The target is the p-Ser-HPr phosphatase of Lacticaseibacillus.

Target sequence: MATVIWDFDGTLYDTYPGMIRALVATLTAHNLPAEPHELLLATKYDSMKRVLDDAASQHHLDRQQLQSEYNAHELVLNQDPMPYPGALAALSTVHVEGATNLLWTHRDQKAWRLLRQHQMSGLFAGGTTIDMHFKRKPDPESINYLLTKFGAKPETTLVVGDRQLDVAAGKAAGCHTLYIDVDGLHDAAAEFTAPTLTAALPTIRQFVADQN

Starting minibinder sequence: MSRREKLEEFLVQLVKAAIAALRNDDNEGDEDLADELEDALDDGEDRESIREFAEAIKELADEEGNEYLAEIHDIMVDILDELDEEEEEEEEES

Here is the predicted structure of the unmutated complex.
Amino acid sequence: MATVIWDFDGTLYDTYPGMIRALVATLTAHNLPAEPHELLLATKYDSMKRVLDDAASQHHLDRQQLQSEYNAHELVLNQDPMPYPGALAALSTVHVEGATNLLWTHRDQKAWRLLRQHQMSGLFAGGTTIDMHFKRKPDPESINYLLTKFGAKPETTLVVGDRQLDVAAGKAAGCHTLYIDVDGLHDAAAEFTAPTLTAALPTIRQFVADQN
Amino acid sequence: MSRREKLEEFLVQLVKAAIAALRNDDNEGDEDLADELEDALDDGEDRESIREFAEAIKELADEEGNEYLAEIHDIMVDILDELDEEEEEEEEES
């Protein structure tokens, strides 16, 4: 029986535009350079944490204050992001075929709130959020937790994400990997790749079917 | 729970998702359709009625460029088609 482990930001939900706007607002308030595409690349290639760490270190800003300012902007600027096209279809296909969807996110409980708001939370058997304090991607700790808790085997599990770190974590756990490259970055070596969730539907459908 | 029961439960969840999406937009036409869908859930409407609602959802989705509503429509139709296929198979077996 198949299991599909889903990253949230940039994979299921179109949250990066709001996150980047929040980052721009934060850096601009300190008179720092804030080119949106460069920030998108830095955030996706590395992490939001690294972007904020570097800004604080290089410009002698209080790191905790910078985080709090970003969080306040993100709360307002990214209040109600929508799912990507194909998210509901992919989750539905897995669910209807008797396979398991699991959420795998560094976001807090807002991820579950958004999924409930769009009537998608019932398509999941469970998941992880940042408040569970697992090691950061690409460490596979959080994936291994999900595999154990839900009795899933790595060889019948597909990890879906939009960053190199997602793919690396999936591979480290011995899972199959699907890279959704919505921004055209072309920089992850996953077993499967697609430019959108909609384009990935045949791959997901076939993966689930093969494990029956 | 049987596959038919899973599909029927999921169809109900899709109608609820459509209602939530329609009410998220302060659009009068969207609110009217949301009210009709909610009444249909309360009344236990048959599959033919639900297909008509799916068509109405698609018309609004196309007019508004709402890809989420369009996706809900597409999945509703797939589920309804599958339910019809299962009903035909059960009738042939009996």

Every structure and every effect on binding described here was computed, not measured.

## Trial 1: D32K

D32K reversed the charge of Asp32, in binder helix 2, which had no lasting contact with the target. The binder's predicted association with the target seemed to hold. The variant could not be placed reliably, so Lys32 had no contacts to interpret. The starting sequence remained the working design.

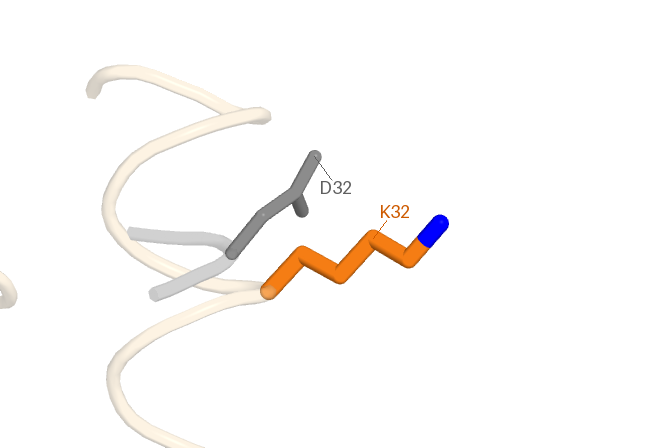
Close-up of D32K, with the old side chain gray and the new one orange; target residues, blue in the close-ups, are too distant to appear here. The close-ups each come from a single predicted structure, whose polar contacts are dashed; a bond that most other predictions lack is treated as absent in the text.

## Trial 2: Q13I

Q13I replaced Gln13, in binder helix 1, which only grazed target Gln119. In this variant, the predicted bond with the target was far stronger than in the working design. Ile13 lay against target Ser92 and Leu123, and the binder shifted. Binder Lys6 took over from Arg3 in the salt bridge to target Glu97, and binder Glu9 gained a hydrogen bond to target His95. A branched hydrocarbon probably suited the surface around Leu123 better than a polar amide. The swap was carried forward.

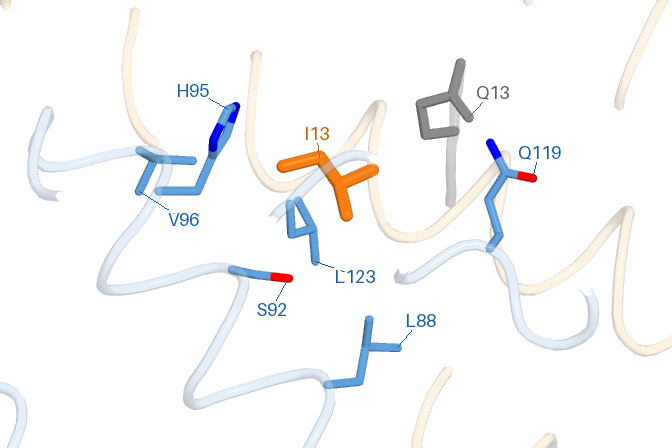
Q13I, with target Leu88, Ser92, His95, Val96, Gln119 and Leu123.

## Trial 3: I13N and I72L

I13N changed the binder residue resting on target Ser92 and Leu123, while I72L changed a helix 4 residue touching target Leu88. Here the swaps lowered predicted binding sharply, and no dependable pose emerged. Returning an amide to position 13 plausibly undid its hydrophobic contact, although Leu72 may have contributed. Neither swap was kept.

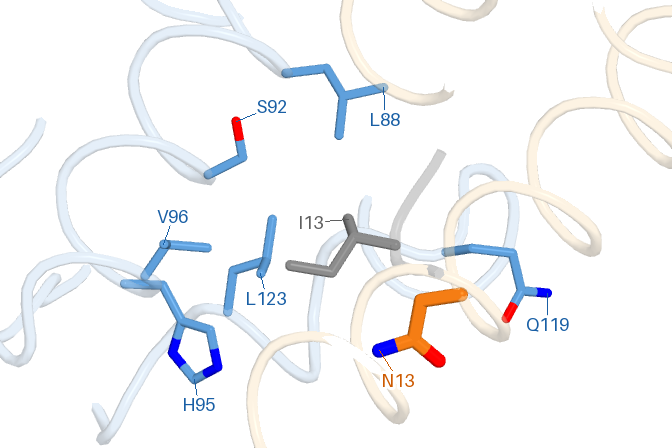
I13N, with nearby target residues including Ser92 and Leu123.

## Trial 4: F10Y and E71D

F10Y added a hydroxyl to binder Phe10, which lay against target Ser92 and Val96. E71D shortened binder Glu71, which touched target Pro85 and hydrogen-bonded to the Gly86 backbone. With these swaps, the modelled association seemed to deteriorate greatly. Tyr10 kept Ser92 and hydrogen-bonded to the target's Ala89 backbone but left Val96, and binder Lys16 lost target Gln119. Asp71 retained the glutamate's contacts. Trading nonpolar contact for a hydrogen bond may have been costly, but neither swap was isolated, and both were dropped.

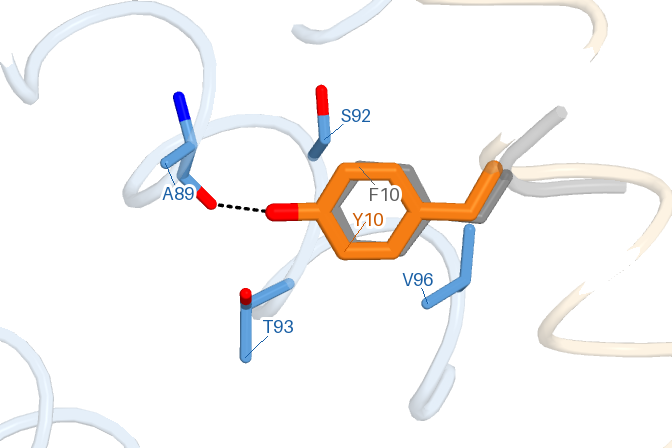
F10Y, with target Ala89, Ser92, Thr93 and Val96.

## Trial 5: A17V and N24R

Both swaps lay in binder helix 1. A17V enlarged Ala17, which touched target Leu88, and N24R replaced Asn24, which lay against target Gln117 and hydrogen-bonded to its backbone. The variant's predicted bond with the target was stronger than the working design's.

Val17 met target Gln119. Arg24 formed a salt bridge and a backbone hydrogen bond with target Asp80 and lay along Met82, while binder Arg3 regained target Glu97 from Lys6. Arginine's long stem and charged tip likely suited the adjacent methionine and aspartate, though Val17 may also have helped. Both swaps were carried forward.

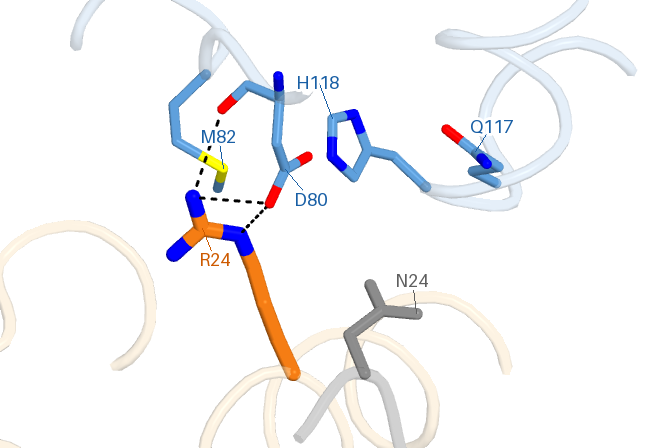
N24R, with target Asp80, Met82, Gln117 and His118.

## Trial 6: E71M

E71M replaced Glu71, in binder helix 4, which now hydrogen-bonded to the target backbone at Gly86 and Ala89. The swap greatly lowered predicted binding and left the binder's placement uncertain. Backbone NH groups are exposed at the start of a helix, as in this part of the target, and a carboxylate can cap them. Methionine offers similar length but probably could not fill that role. Glu71 was retained.

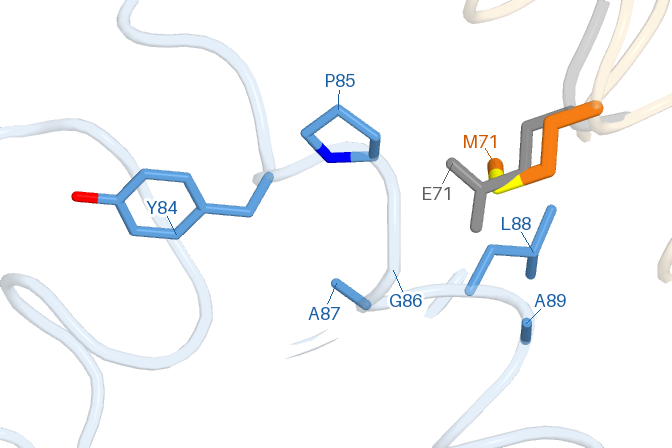
E71M, with the target stretch from Tyr84 to Ala89.

## Trial 7: R3K and I72T

R3K altered binder Arg3, the salt-bridge partner of target Glu97, and I72T altered binder Ile72, which brushed target Leu88. With this pair, the computed association seemed to deteriorate severely. Lys3 made no persistent contact despite keeping the charge, and Thr72 still only brushed Leu88. Lysine's shorter reach may have cost the salt bridge, or threonine may have weakened the binder's own packing. The working design was unchanged.

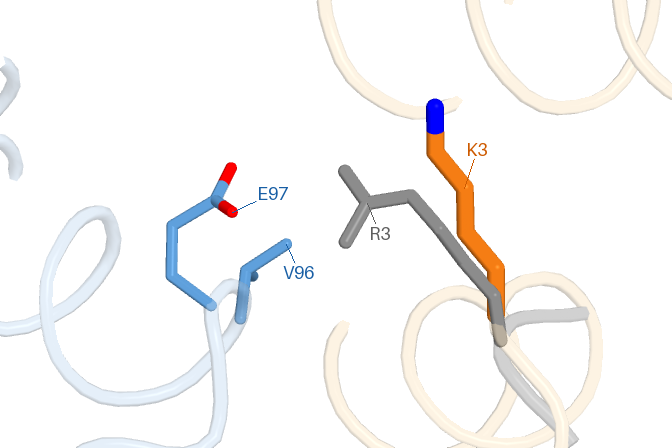
R3K, with target Val96 and Glu97.

## Trial 8: E71K

E71K put a positive charge in place of the binder glutamate that hydrogen-bonded to the backbone of target Gly86 and Ala89. In the E71K variant, the bond with the target was predicted to be much weaker than in the working design, and the pose was unresolved. Lysine cannot accept hydrogen bonds through its charged amine and probably suited the positive end of the target helix poorly. The swap was discarded.

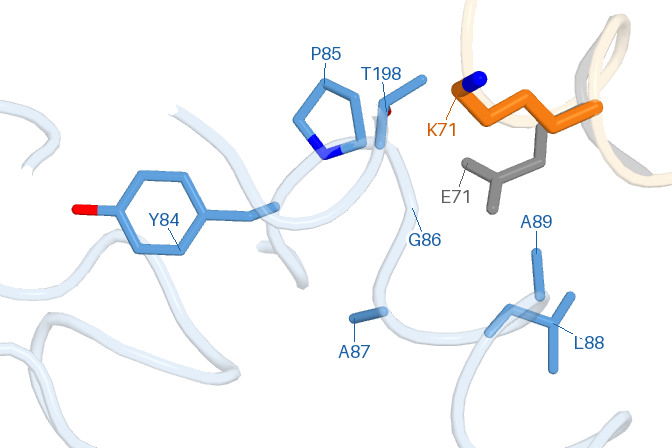
E71K laid onto the working design's pose, with target Tyr84 to Ala89 and Thr198.

## Trial 9: L7Q and V17L

L7Q made binder Leu7 polar where it met target Val96, and V17L enlarged binder Val17 beside target Gln119. Here the swaps lowered predicted binding steeply, with no trustworthy placement. Glutamine may have spoiled a hydrophobic contact, or leucine may have crowded the interface; the trial could not separate these effects. Neither swap was adopted.

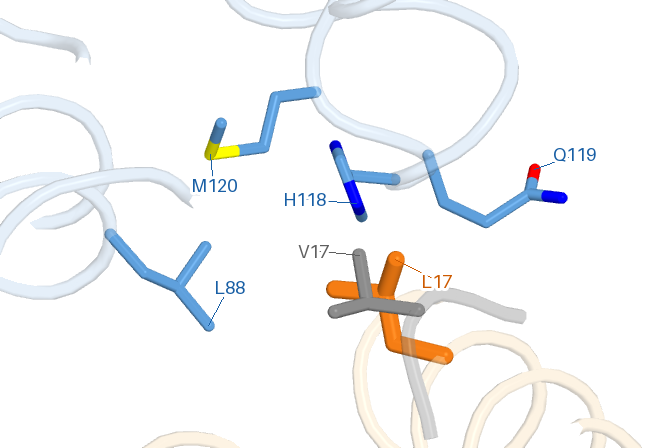
V17L, with target Leu88, His118, Gln119 and Met120.

## Trial 10: I79V

I79V trimmed Ile79, in binder helix 4, which made only marginal contact with target Val96. With I79V, the predicted association seemed to hold. Val79 had no consistent contact with the target, suggesting that the original one contributed little. The working design kept Ile79.

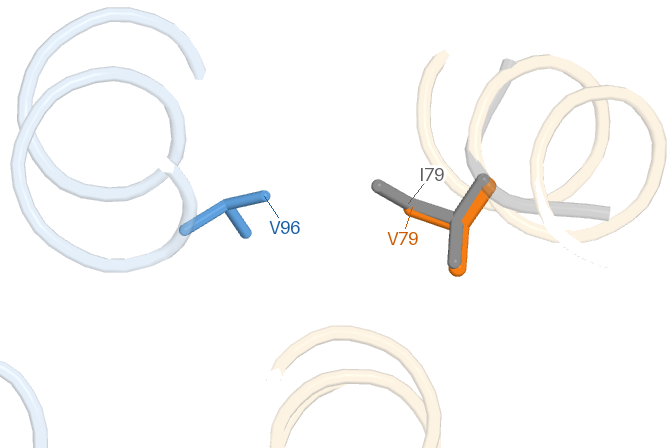
I79V, with target Val96.

## Trial 11: K6Y and I75N

K6Y replaced binder Lys6, which lay against target Gly98, and I75N replaced binder Ile75, which covered target Leu88 and Ala89. The variant's computed bond with the target was far weaker than the working design's, and its pose was unreliable. An amide facing those nonpolar residues was a plausible cause, although the bulky Tyr6 could not be excluded. Both swaps were set aside.

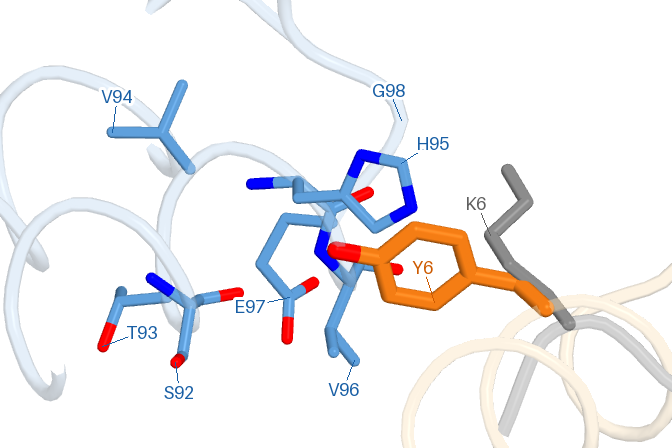
K6Y laid onto the working design's pose, with the target stretch from Ser92 to Gly98.

## Trial 12: R24E and Y68N

R24E reversed the charge of binder Arg24, which paired with target Asp80 and touched Met82. Y68N shrank binder Tyr68, which also rested on Met82. Here the swaps lowered predicted binding markedly. Glu24 kept Met82 and hydrogen-bonded to target His118 but lost Asp80, while Asn68 scarcely reached Met82. Charge repulsion and the missing aromatic cover could each have contributed. Neither swap was carried forward.

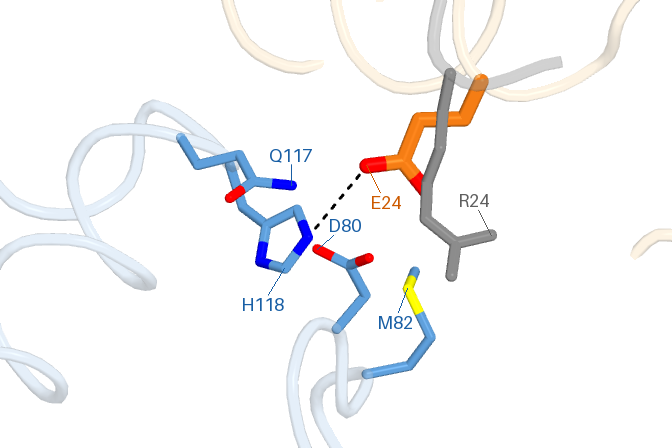
R24E, with target Asp80, Met82, Gln117 and His118.

## Trial 13: K16N and E31N

K16N changed binder Lys16, which touched target Gln119, and E31N changed Glu31, in binder helix 2, which had no stable target contact. With these swaps, the modelled association seemed to hold. Asn16 still met Gln119, and Asn31 remained uninvolved. Elsewhere, binder Ala20 gained target His118 and Arg3 bonded to the target's Val96 backbone, while binder Leu7 lost Val96. Neither original charge appeared essential, and the working design stood.

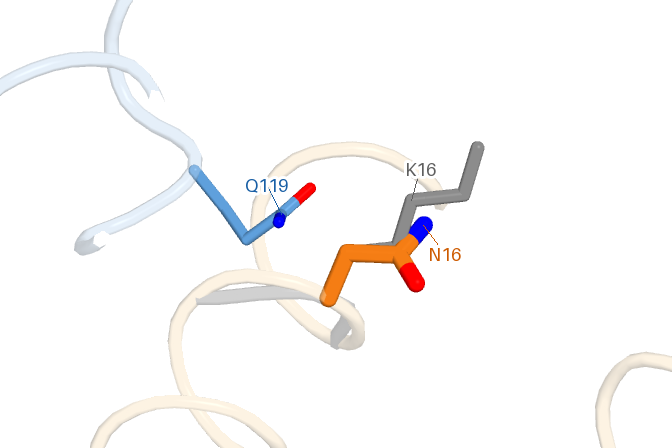
K16N, with target Gln119.

## Trial 14: R3V and L14I

R3V replaced the binder arginine paired with target Glu97, and L14I reshaped binder Leu14, which lightly touched target Leu88. This variant's predicted bond with the target was weaker than the working design's. Ile14 sat more fully against Leu88, but Val3 made no regular contact. Binder Lys6 picked up Glu97, while binder Leu7 lost target Val96 and Phe10 lost target His95 and Leu123. Removing Arg3 may have loosened this end of helix 1, though Ile14 could share the blame. Both swaps were dropped.

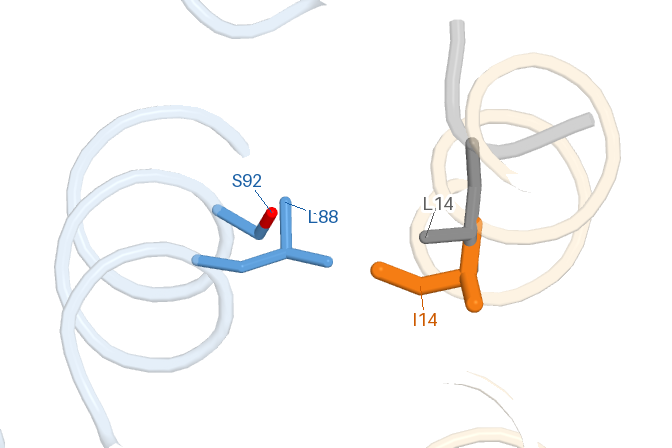
L14I, with target Leu88 and Ser92.

## Trial 15: E71Y

E71Y substituted an aromatic ring for the binder carboxylate bonded to the backbone of target Gly86 and Ala89. Here the swap lowered predicted binding drastically, and no credible pose was obtained. Like methionine and lysine, tyrosine probably could not reproduce the carboxylate's cap on the target helix. Glu71 stayed.

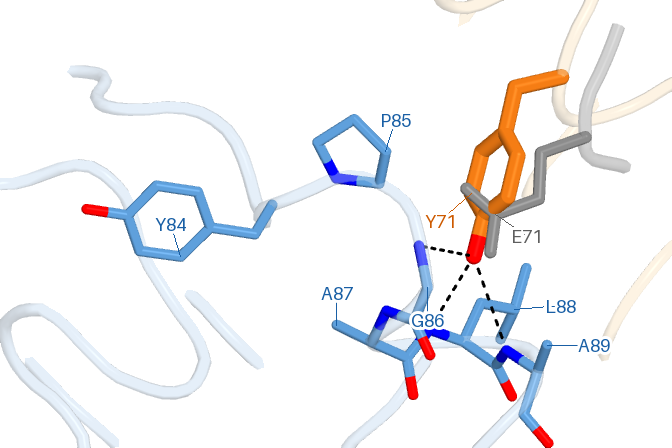
E71Y, with the target stretch from Tyr84 to Ala89.

## Trial 16: R24V

R24V shortened and neutralized binder Arg24, which engaged target Asp80 and Met82. With R24V, the predicted association seemed to deteriorate. Val24 reached neither residue, and new contacts from binder Val17 and Ala20 to target Leu88 and His118, respectively, evidently did not compensate. This single swap showed that arginine contributed in its own right, probably through both reach and charge. Arg24 was retained.

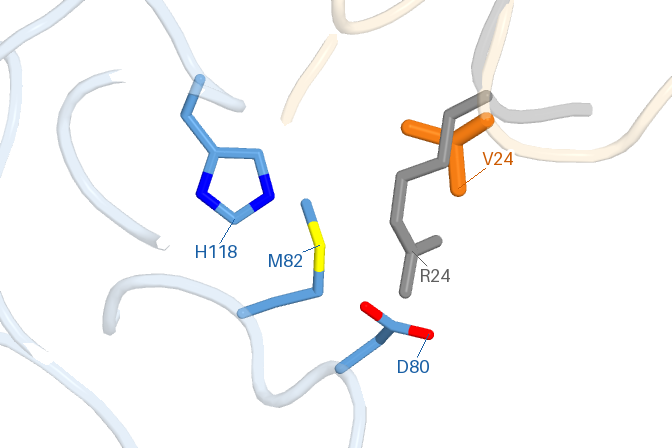
R24V, with target Asp80, Met82 and His118.

## Trial 17: K6H and E71T

K6H replaced binder Lys6 beside target Gly98, and E71T replaced binder Glu71 at the backbone of target Gly86 and Ala89. In this variant, the expected bond with the target was far weaker than in the working design, and the binder had no well-defined position. Short, neutral threonine likely failed to cap the helix, in line with the single swaps at 71. The effect of His6 remained unknown, and neither swap was kept.

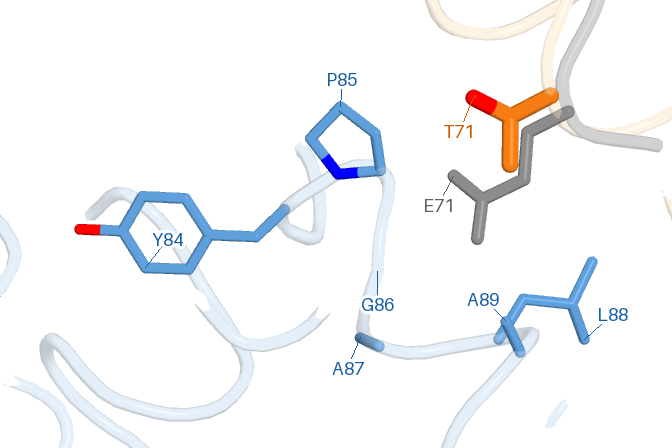
E71T, with the target stretch from Tyr84 to Ala89.

## Trial 18: K6R and F10T

K6R lengthened binder Lys6, which touched target Gly98. F10T shrank binder Phe10, which spanned target Ser92, His95, Val96 and Leu123. Here the swaps raised predicted binding.

Arg6 kept Gly98, lay against Val96 and hydrogen-bonded to its backbone, while Thr10 retained Ser92 and Val96. Binder Ile13 gained target Gly122, and binder Leu14 and Val17 settled against target Leu88, although Glu71 lost its bond to Ala89. The smaller Thr10 may have let helix 1 seat more closely while Arg6 secured it, but neither was tested alone. Both swaps were carried forward.

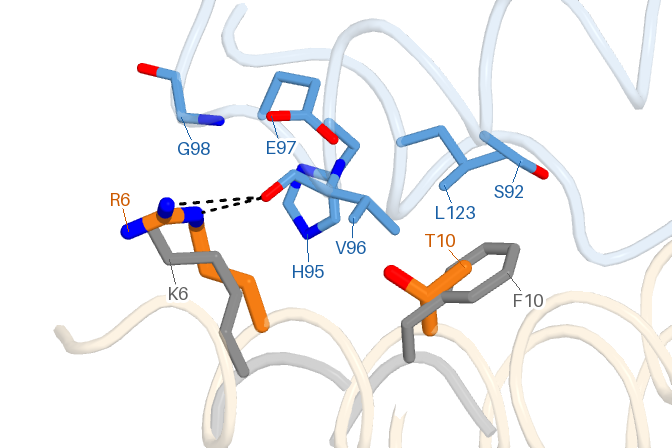
F10T and K6R, with target Ser92, His95, Val96, Glu97, Gly98 and Leu123.

## The final design and the target's preferences

The best design combined K6R, F10T, Q13I, A17V and N24R. It was predicted to bind far better than the starting sequence, with a confidently modelled interface.

Final sequence: MSRRERLEETLVILVKVAIAALRRDDNEGDEDLADELEDALDDGEDRESIREFAEAIKELADEEGNEYLAEIHDIMVDILDELDEEEEEEEEES

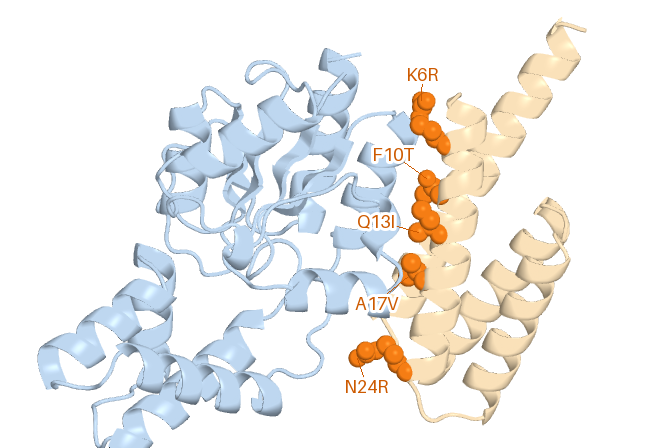
The final complex, with the target pale blue, the binder pale orange and the side chains that differ from the start as orange spheres.

The predictions favored a largely nonpolar center formed by binder helices 1 and 4. Ile13, against target Gly122 and Leu123, gave the clearest isolated gain. Binder Leu14, Val17 and Ile75 covered target Leu88, Leu7 and Thr10 met target Val96, and Tyr68 covered target Met82 and Pro83. Position 10 did not need an aromatic ring, at least alongside Arg6.

Around this center, the predictions favored long, charged side chains. Binder Glu71 bonded to the target backbone at Gly86, Arg24 paired with target Asp80, Arg3 paired with target Glu97, and Arg6 bonded to the target's Val96 backbone. Binder Glu9 added a hydrogen bond to target His95, while binder Glu82 lay near the like-charged target Glu97, an untested possible liability.

The predictions argued most clearly against replacing Glu71, and also against valine at 24. Paired swaps gave less certain warnings against amides at binder positions 7, 13, 68 and 75, tyrosine at 10, an acid at 24 and the loss of Arg3. The swaps tried at binder positions 16, 31, 32 and 79 made little predicted difference.